Minibinder mutations against D,D-heptose 1,7-bisphosphate phosphatase

The target was D,D-heptose 1,7-bisphosphate phosphatase from the Bacteroidota/Chlorobiota group.

Target sequence: MIPMRKALFLDRDGVINERLMGDYVRRPEQLHVLDDVIPILLGARQRGYLLVLISNQQGVGKGLMSMQDLDSVNAAAQQKLRTFGAELDAIYVCTDLAGSGSRRRKPEPGMLLEAIDDHDLDPAQCWFLGDTLTDAQAGRAAAVYTALVGEHDRADADIVAPSLAAITAPLLAALDHQ

Starting binder: MSEEGRADVALQLLKIALKGRSRESLERILEAAGEFLNGVSDEAFEKVIEEVSKSKKPAARYIVSQLKRMMKYFALLR

Here is the predicted structure of the unmutated complex.
């Protein structure tokens, strides 16, 4: 049997970069990487995890930004992360509208299942770090472990903590046991 | 999501399990697939079992047995 790989899946907005309240991050200059995610990304990479972005981006589907705009924003994120040695290994986006019946749009697991197949991942060795309940729901539906930052019930994910800084130690400890 | 969509997602998960996963992954995948199969018709459920049964992978027999137990359990809850 070929050794199966492991991944840390991440949402973009609210995890990699600051959420833009009431709007979409549409241009590179609007993108602000959250410094507190860097230790998580580096710690996961050091432990042999692939770093995989899983992002709903319905602003594209709504016609509020182009795919080229989205590509530029994601490239800016990657460039910033690269300066820390924390560049993401893969990016999956879904531009489908809410309510469209999408199988890929979180909380549906489609993007995660695609990534698991593409990279020969073992779901029991994967974690999804997000900041909304829909992230944890998508992760659970894809049979991966879940971590949520922000104000959430303890039952909403396998690890819940109020912030990226607070979740770092328990998440990295969980990755050590996988 | 339609019943057919739910069954399709469950089958996607089960095909991952058929690739020869760790026992922990197999158990987690079966649980996740079960959530999608909860509430689907017996016909849709049987089609999923039939598709898994076609596999020559070592795990197929075990997975089919677990799916049959799951189907019986869900029938009792109705």
């Amino acid at each position: 049997m070929i050794p199966m790989r492991k991944a840390l899946f991440l949402d973009r907005d609210g995890v990699i970069n600051e959420r833009l309240m009431g709007d979409y991050v549409r241009r590179p200059e609007q993108l602000h990487v959250l410094d507190d995610v860097i230790p998580i990304l580096l710690g996961a990479r050091q432990r042999g995890y692939l770093l995989v972005l899983i992002s709903n981006q319905q602003g594209v589907g709504k016609g509020l930004m182009s795919m080229q705009d989205l590509d530029s924003v994601n490239a800016a994120a990657q460039q910033k992360l690269r300066t820390f040695g924390a560049e993401l290994d893969a990016i999956y986006v879904c531009t489908d509208l809410a309510g469209s019946g999408s199988r890929r749009r979180k909380p549906e697991p489609g993007m995660l299942l695609e990534a698991i197949d593409d990279h020969d991942l073992d779901p029991a060795q994967c974690w999804f770090l997000g900041d909304t309940l829909t992230d944890a729901q998508a992760g659970r539906a894809a049979a991966v472990y879940t971590a949520l930052v922000g104000e959430h019930d303890r039952a909403d994910a396998d690890i819940v903590a109020p912030s990226l800084a607070a979740i770092t130690a328990p998440l990295l400890a969980a990755l050590d046991h996988q | 999501m339609s019943e057919e969509g739910r069954a399709d997602v469950a089958l996607q998960l089960l095909k991952i399990a058929l690739k020869g996963r760790s026992r922990e992954s197999l158990e987690r995948i079966l649980e996740a697939a079960g959530e999608f199969l909860n509430g689907v018709s017996d016909e849709a459920f049987e089609k999923v079992i039939e598709e898994v049964s076609k596999s020559k992978k070592p795990a197929a027999r075990y997975i089919v047995s677990q799916l049959k137990r799951m189907m019986k359990y869900f029938a009792l809850l109705r």

All structures and effects on binding described here were computed, not observed in experiments.

Mutant 1. I16L changed an isoleucine in the binder's first helix that packed against target I116. In our computational screen, the mutation was predicted to leave binding about the same. The leucine kept the I116 contact and also reached L113 and D117 of the target. The two side chains are alike in size and hydrophobicity, so they probably filled the site about equally well. The starting design remained the reference.

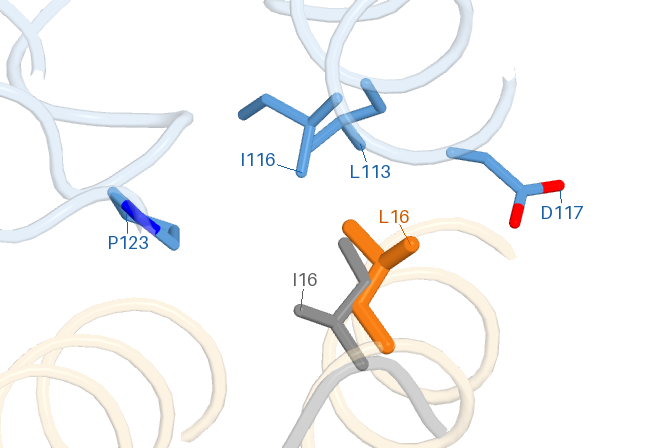
I16L beside target L113, I116, D117 and P123, with the old side chain in gray, the new one in orange and target residues in blue. In every panel, a dashed line is a polar contact in that particular model; the text follows the consensus of the predictions, so the two can differ.

Mutant 2. M1A shortened the binder's first residue, a loop methionine that lay against target E108. The predicted outcome was a complex of essentially unchanged stability. The alanine made no lasting contact with the target, which suggested that the methionine had contributed little, as is common at a flexible chain end. The mutation was not kept.

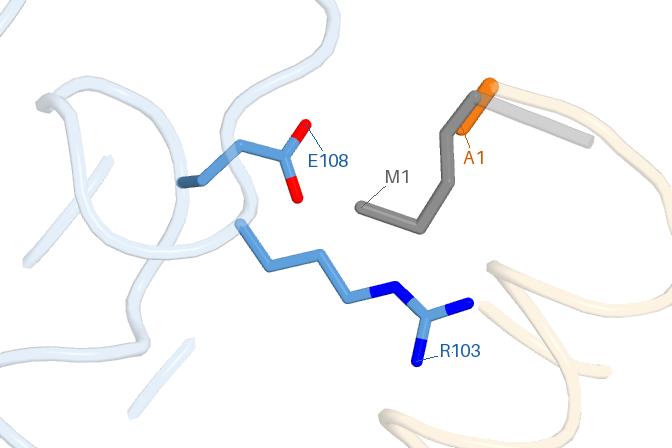
M1A with target R103 and E108.

Mutant 3. I16P put proline in place of the first-helix isoleucine that rested on target I116. This variant of the binder was predicted to lose affinity. It could not be placed on the target with confidence, so its contacts were unknown. Proline lacks the amide hydrogen needed for a helical hydrogen bond, and it may have distorted the helix while offering less hydrophobic surface. The reference stayed as it was.

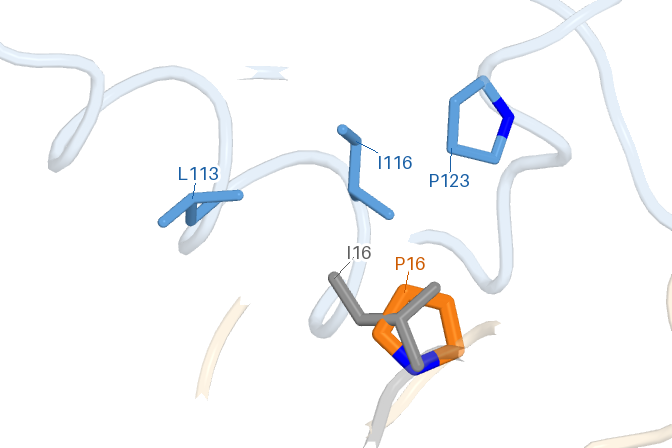
I16P with target L113, I116 and P123.

Mutant 4. S25E replaced a serine in the binder's second helix that hydrogen-bonded to target D122. Introducing it greatly decreased the predicted affinity, and no reliable binding position emerged. The mutation likely removed a hydrogen-bond donor and put a larger, negatively charged side chain next to the aspartate, where it would be both crowded and repelled. The serine was retained.

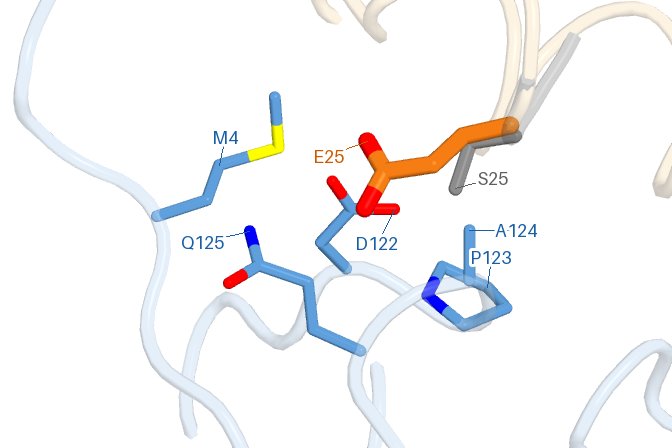
S25E, with the mutant laid onto the earlier design's pose, near target M4, D122, P123, A124 and Q125.

Mutant 5. K19R exchanged a first-helix lysine of the binder that formed a salt bridge with target D117. Carrying it, the binder was predicted to be weaker than the reference. Its placement was uncertain, leaving no contacts to explain the result. The positive charge was preserved, so the broader guanidinium group may simply have fitted less well. The lysine stayed.

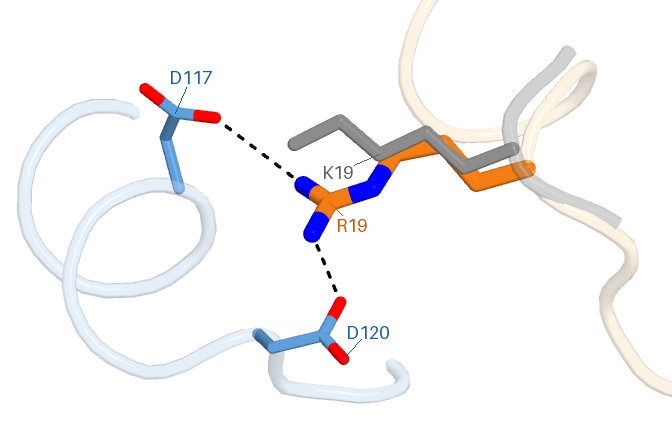
K19R with target D117 and D120.

Mutant 6. I16Y brought an aromatic ring to the binder position that packed on target I116. The screen predicted that it would weaken binding sharply, and the modelled complex was too uncertain to interpret. Since leucine had been tolerated here, the likely problem was tyrosine's bulk or its polar hydroxyl in a site suited to a medium-sized aliphatic group. The mutation was dropped.

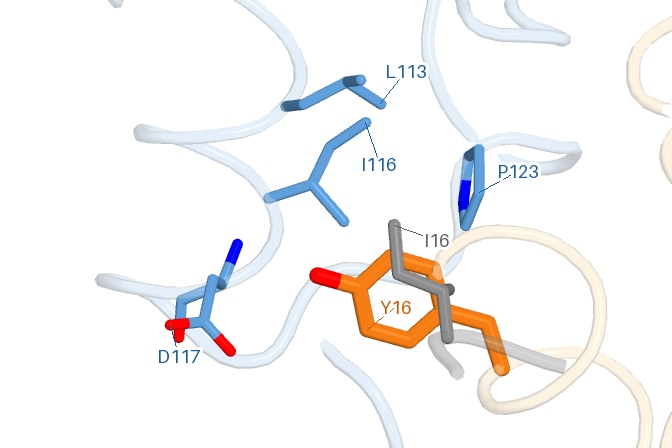
I16Y with target L113, I116, D117 and P123.

Mutant 7. L13Y replaced a leucine in the binder's first helix that sat against target L113 and A142. The computed outcome was a strongly destabilized complex, with no dependable pose. These nonpolar residues on the target's helices probably formed a snug seat for leucine, with little room for a rigid ring and its hydroxyl. The reference was unchanged.

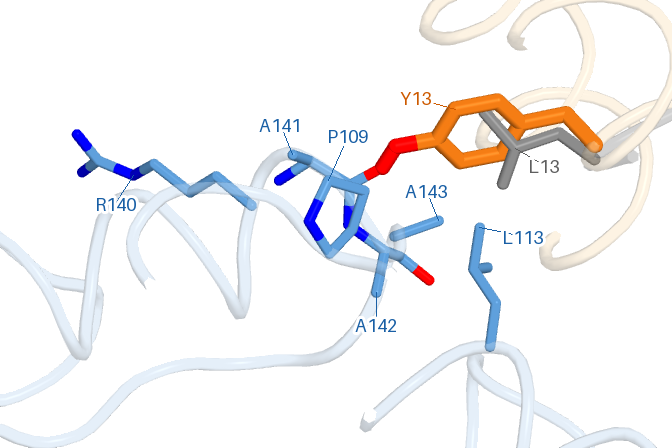
L13Y with target P109, L113, R140, A141, A142 and A143.

Mutant 8. G5M added a side chain early in the binder's first helix, where glycine only grazed target R103. The G5M variant lost affinity in the prediction and had no well-defined position on the target. Methionine may have crowded the loop bearing R103, which formed a salt bridge with binder D8, but there were no contacts to confirm this. The glycine was kept.

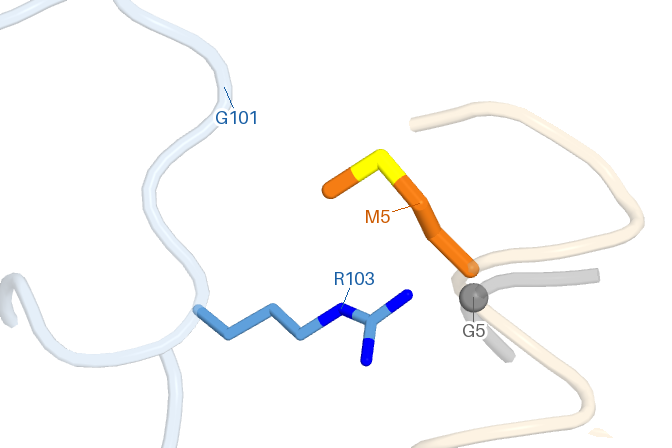
G5M with target G101 and R103.

Mutant 9. R21K changed an arginine in the loop between the binder's first two helices, which packed on target M4 and hydrogen-bonded to the backbone of target L121. Introducing this mutation greatly increased the predicted affinity. The lysine gave up M4, kept the bond to L121 and formed a salt bridge with target D120. Next to it, binder S22 gained a backbone hydrogen bond to target D122. The shorter side chain probably placed its charge better against this acidic loop and let the binder's own loop settle. This mutant became the reference.

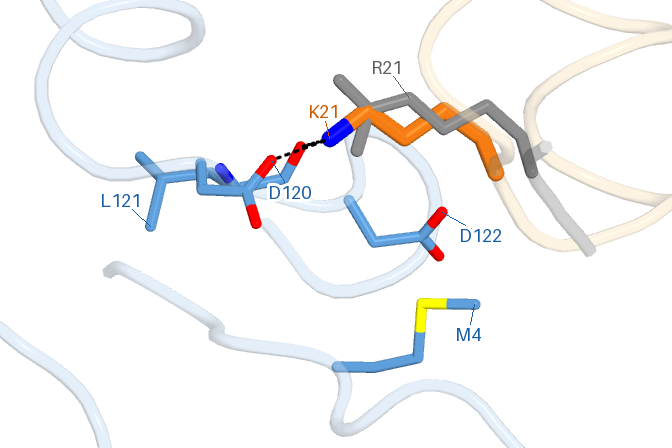
R21K with target M4, D120, L121 and D122.

Mutant 10. Q12M, made on the R21K background, replaced a first-helix glutamine that packed against target L113. With it, the binder was predicted to be stronger than the reference. The methionine lay on the same leucine, and exchanging a polar amide for a nonpolar side chain likely suited that hydrophobic surface. Elsewhere, binder I16 gained packing on target P123 and binder K21 on target D122, while binder S25 lost a hydrogen bond to the backbone of target A124. The double mutant was carried forward as the reference.

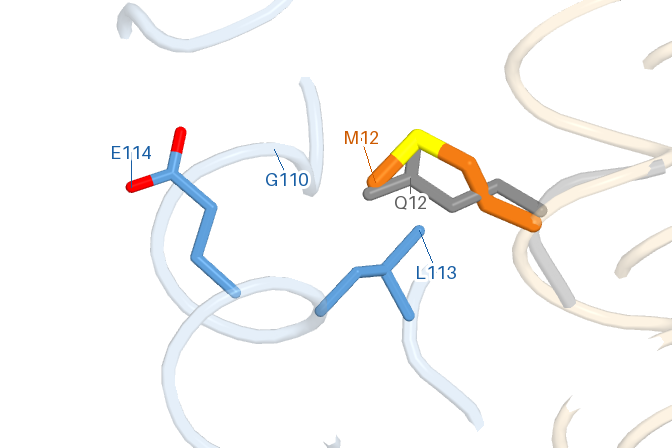
Q12M with target G110, L113 and E114.

Mutant 11. A32G removed a methyl group from the binder's second helix, where alanine lightly brushed target R140, A141 and A143. In our screen it was predicted to weaken binding. The glycine had no persistent target contact. Binder K19 gained a hydrogen bond to the backbone of target D117, and binder S25 packed on target P123 and regained its bond to A124, but these did not compensate. Glycine probably left a small gap and made the helix less stable. The alanine was retained.

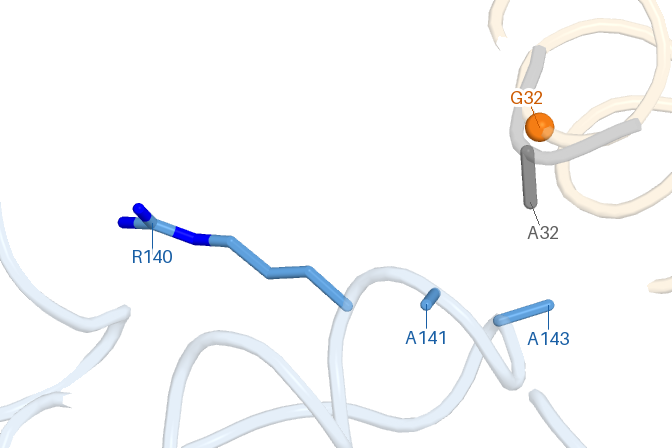
A32G with target R140, A141 and A143.

Mutant 12. R28W replaced a second-helix arginine of the binder that packed on target A124, A143 and Y145 and hydrogen-bonded to the backbone of target A143 and V144. The predicted outcome was a far less stable complex. Tryptophan packed on A143, V144 and Y145, but lost A124 and the hydrogen bonds. Packing alone apparently could not replace a guanidinium group donating to backbone carbonyls. The reference did not change.

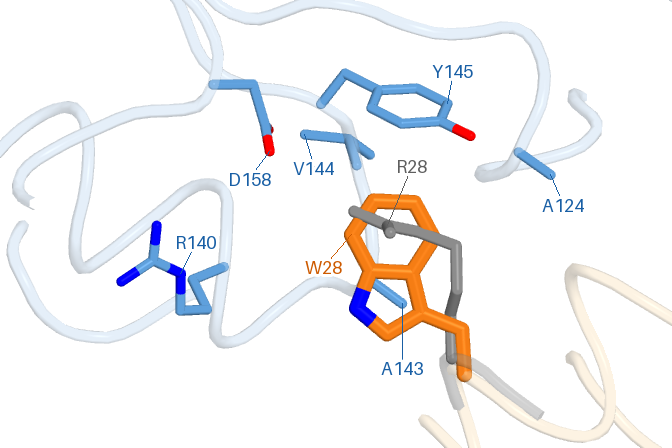
R28W with target A124, R140, A143, V144, Y145 and D158.

Mutant 13. R28N put a short polar residue in place of the same binder arginine, which had bonded to the backbone of target A143 and V144. This variant was predicted to lose a great deal of affinity. The binder adopted a different pose, with the asparagine packing on target P39 and T168 and hydrogen-bonding to T168 and the backbone of A165. Asparagine can donate hydrogen bonds, but it was probably too short to reach the original partners. The mutation was discarded.

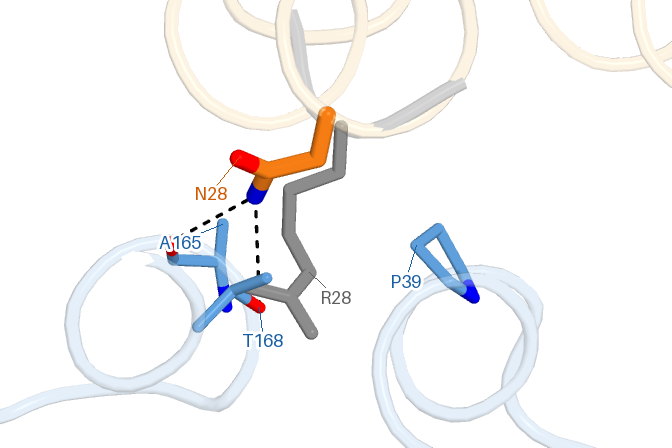
R28N, with the old binder laid onto the new pose, near target P39, A165 and T168.

Mutant 14. R28F substituted phenylalanine for that arginine, whose contacts spanned target A124 and A143 through Y145. Introducing it into the binder steeply decreased the computed affinity. The ring packed only on A143 and V144, and it had no donor to offer their backbone. Together with tryptophan and asparagine, this suggested that the site needed both arginine's reach and its hydrogen bonding. The arginine stayed.

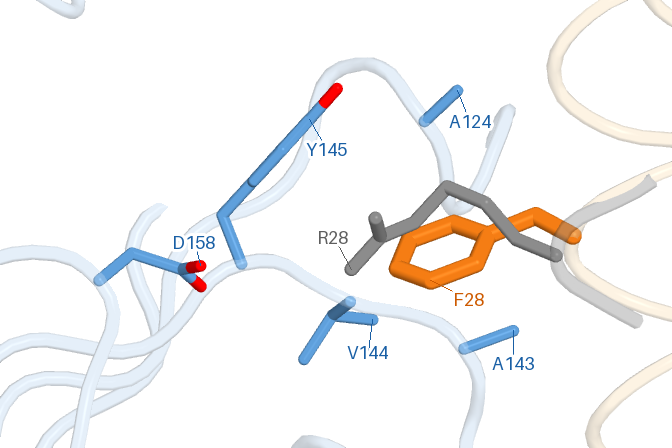
R28F with target A124, A143, V144, Y145 and D158.

Mutant 15. L13K placed a charge at the first-helix position where the binder's leucine packed on target L113 and A142. Carrying it, the binder was predicted to be much weaker than the reference. The lysine still touched L113, but shifted from A142 to target A141 and hydrogen-bonded to its backbone. Binder S25 picked up contacts with target P123 and A124, while binder V9, I16 and K21 lost their packing on target P109, P123 and D122, respectively. Like tyrosine, lysine probably fitted poorly in a compact nonpolar site, here with the added cost of burying a charge. The mutation was not adopted.

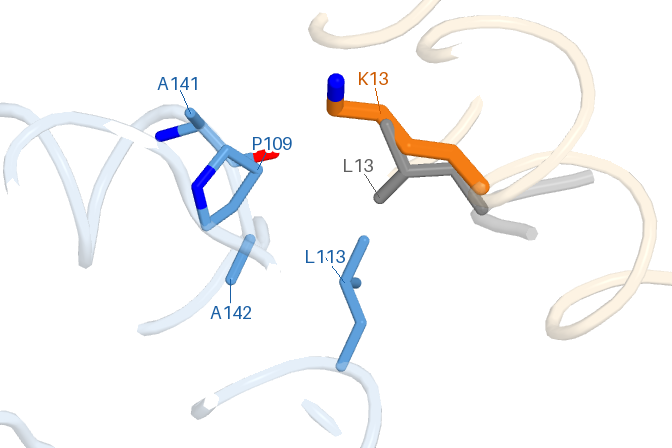
L13K with target P109, L113, A141 and A142.

The best design overall was mutant 10, which combined R21K and Q12M. It was predicted to bind far better than the starting design, with a confidently modelled interface.

Final binder: MSEEGRADVALMLLKIALKGKSRESLERILEAAGEFLNGVSDEAFEKVIEEVSKSKKPAARYIVSQLKRMMKYFALLR

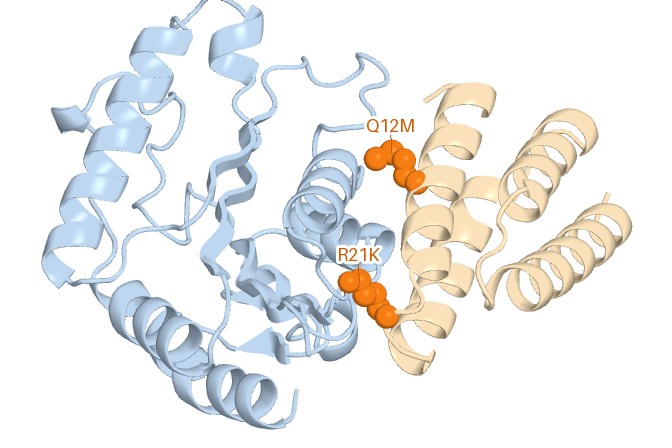
The final complex, with the target in pale blue, the binder in pale orange and the side chains that differ from the start as orange spheres.

For this target, the predictions favored a close-fitting hydrophobic patch bordered by specific polar contacts. Against target L113, I116, P123 and A142, they favored methionine over glutamine at binder position 12, leucine at 13 and an aliphatic residue at 16, where leucine had matched isoleucine in the starting design. The target's acidic stretch of D117, D120 and D122 was best met by lysines at binder positions 19 and 21 and a small hydrogen-bond donor, serine, at 25. Binder R28 appeared to be an anchor, reaching the backbone of target A143 and V144. Binder D8, V9, S22, E24, I29 and F36 also contacted the target but were never varied, while the M1 side chain seemed dispensable.

The predictions argued against tyrosine at binder positions 13 and 16, lysine at 13, proline at 16, an acid facing target D122, and aromatic or short replacements for R28. Glycine was preferred to methionine at binder position 5, and alanine to glycine at 32. Lysine and arginine were not interchangeable, with lysine favored at both 19 and 21.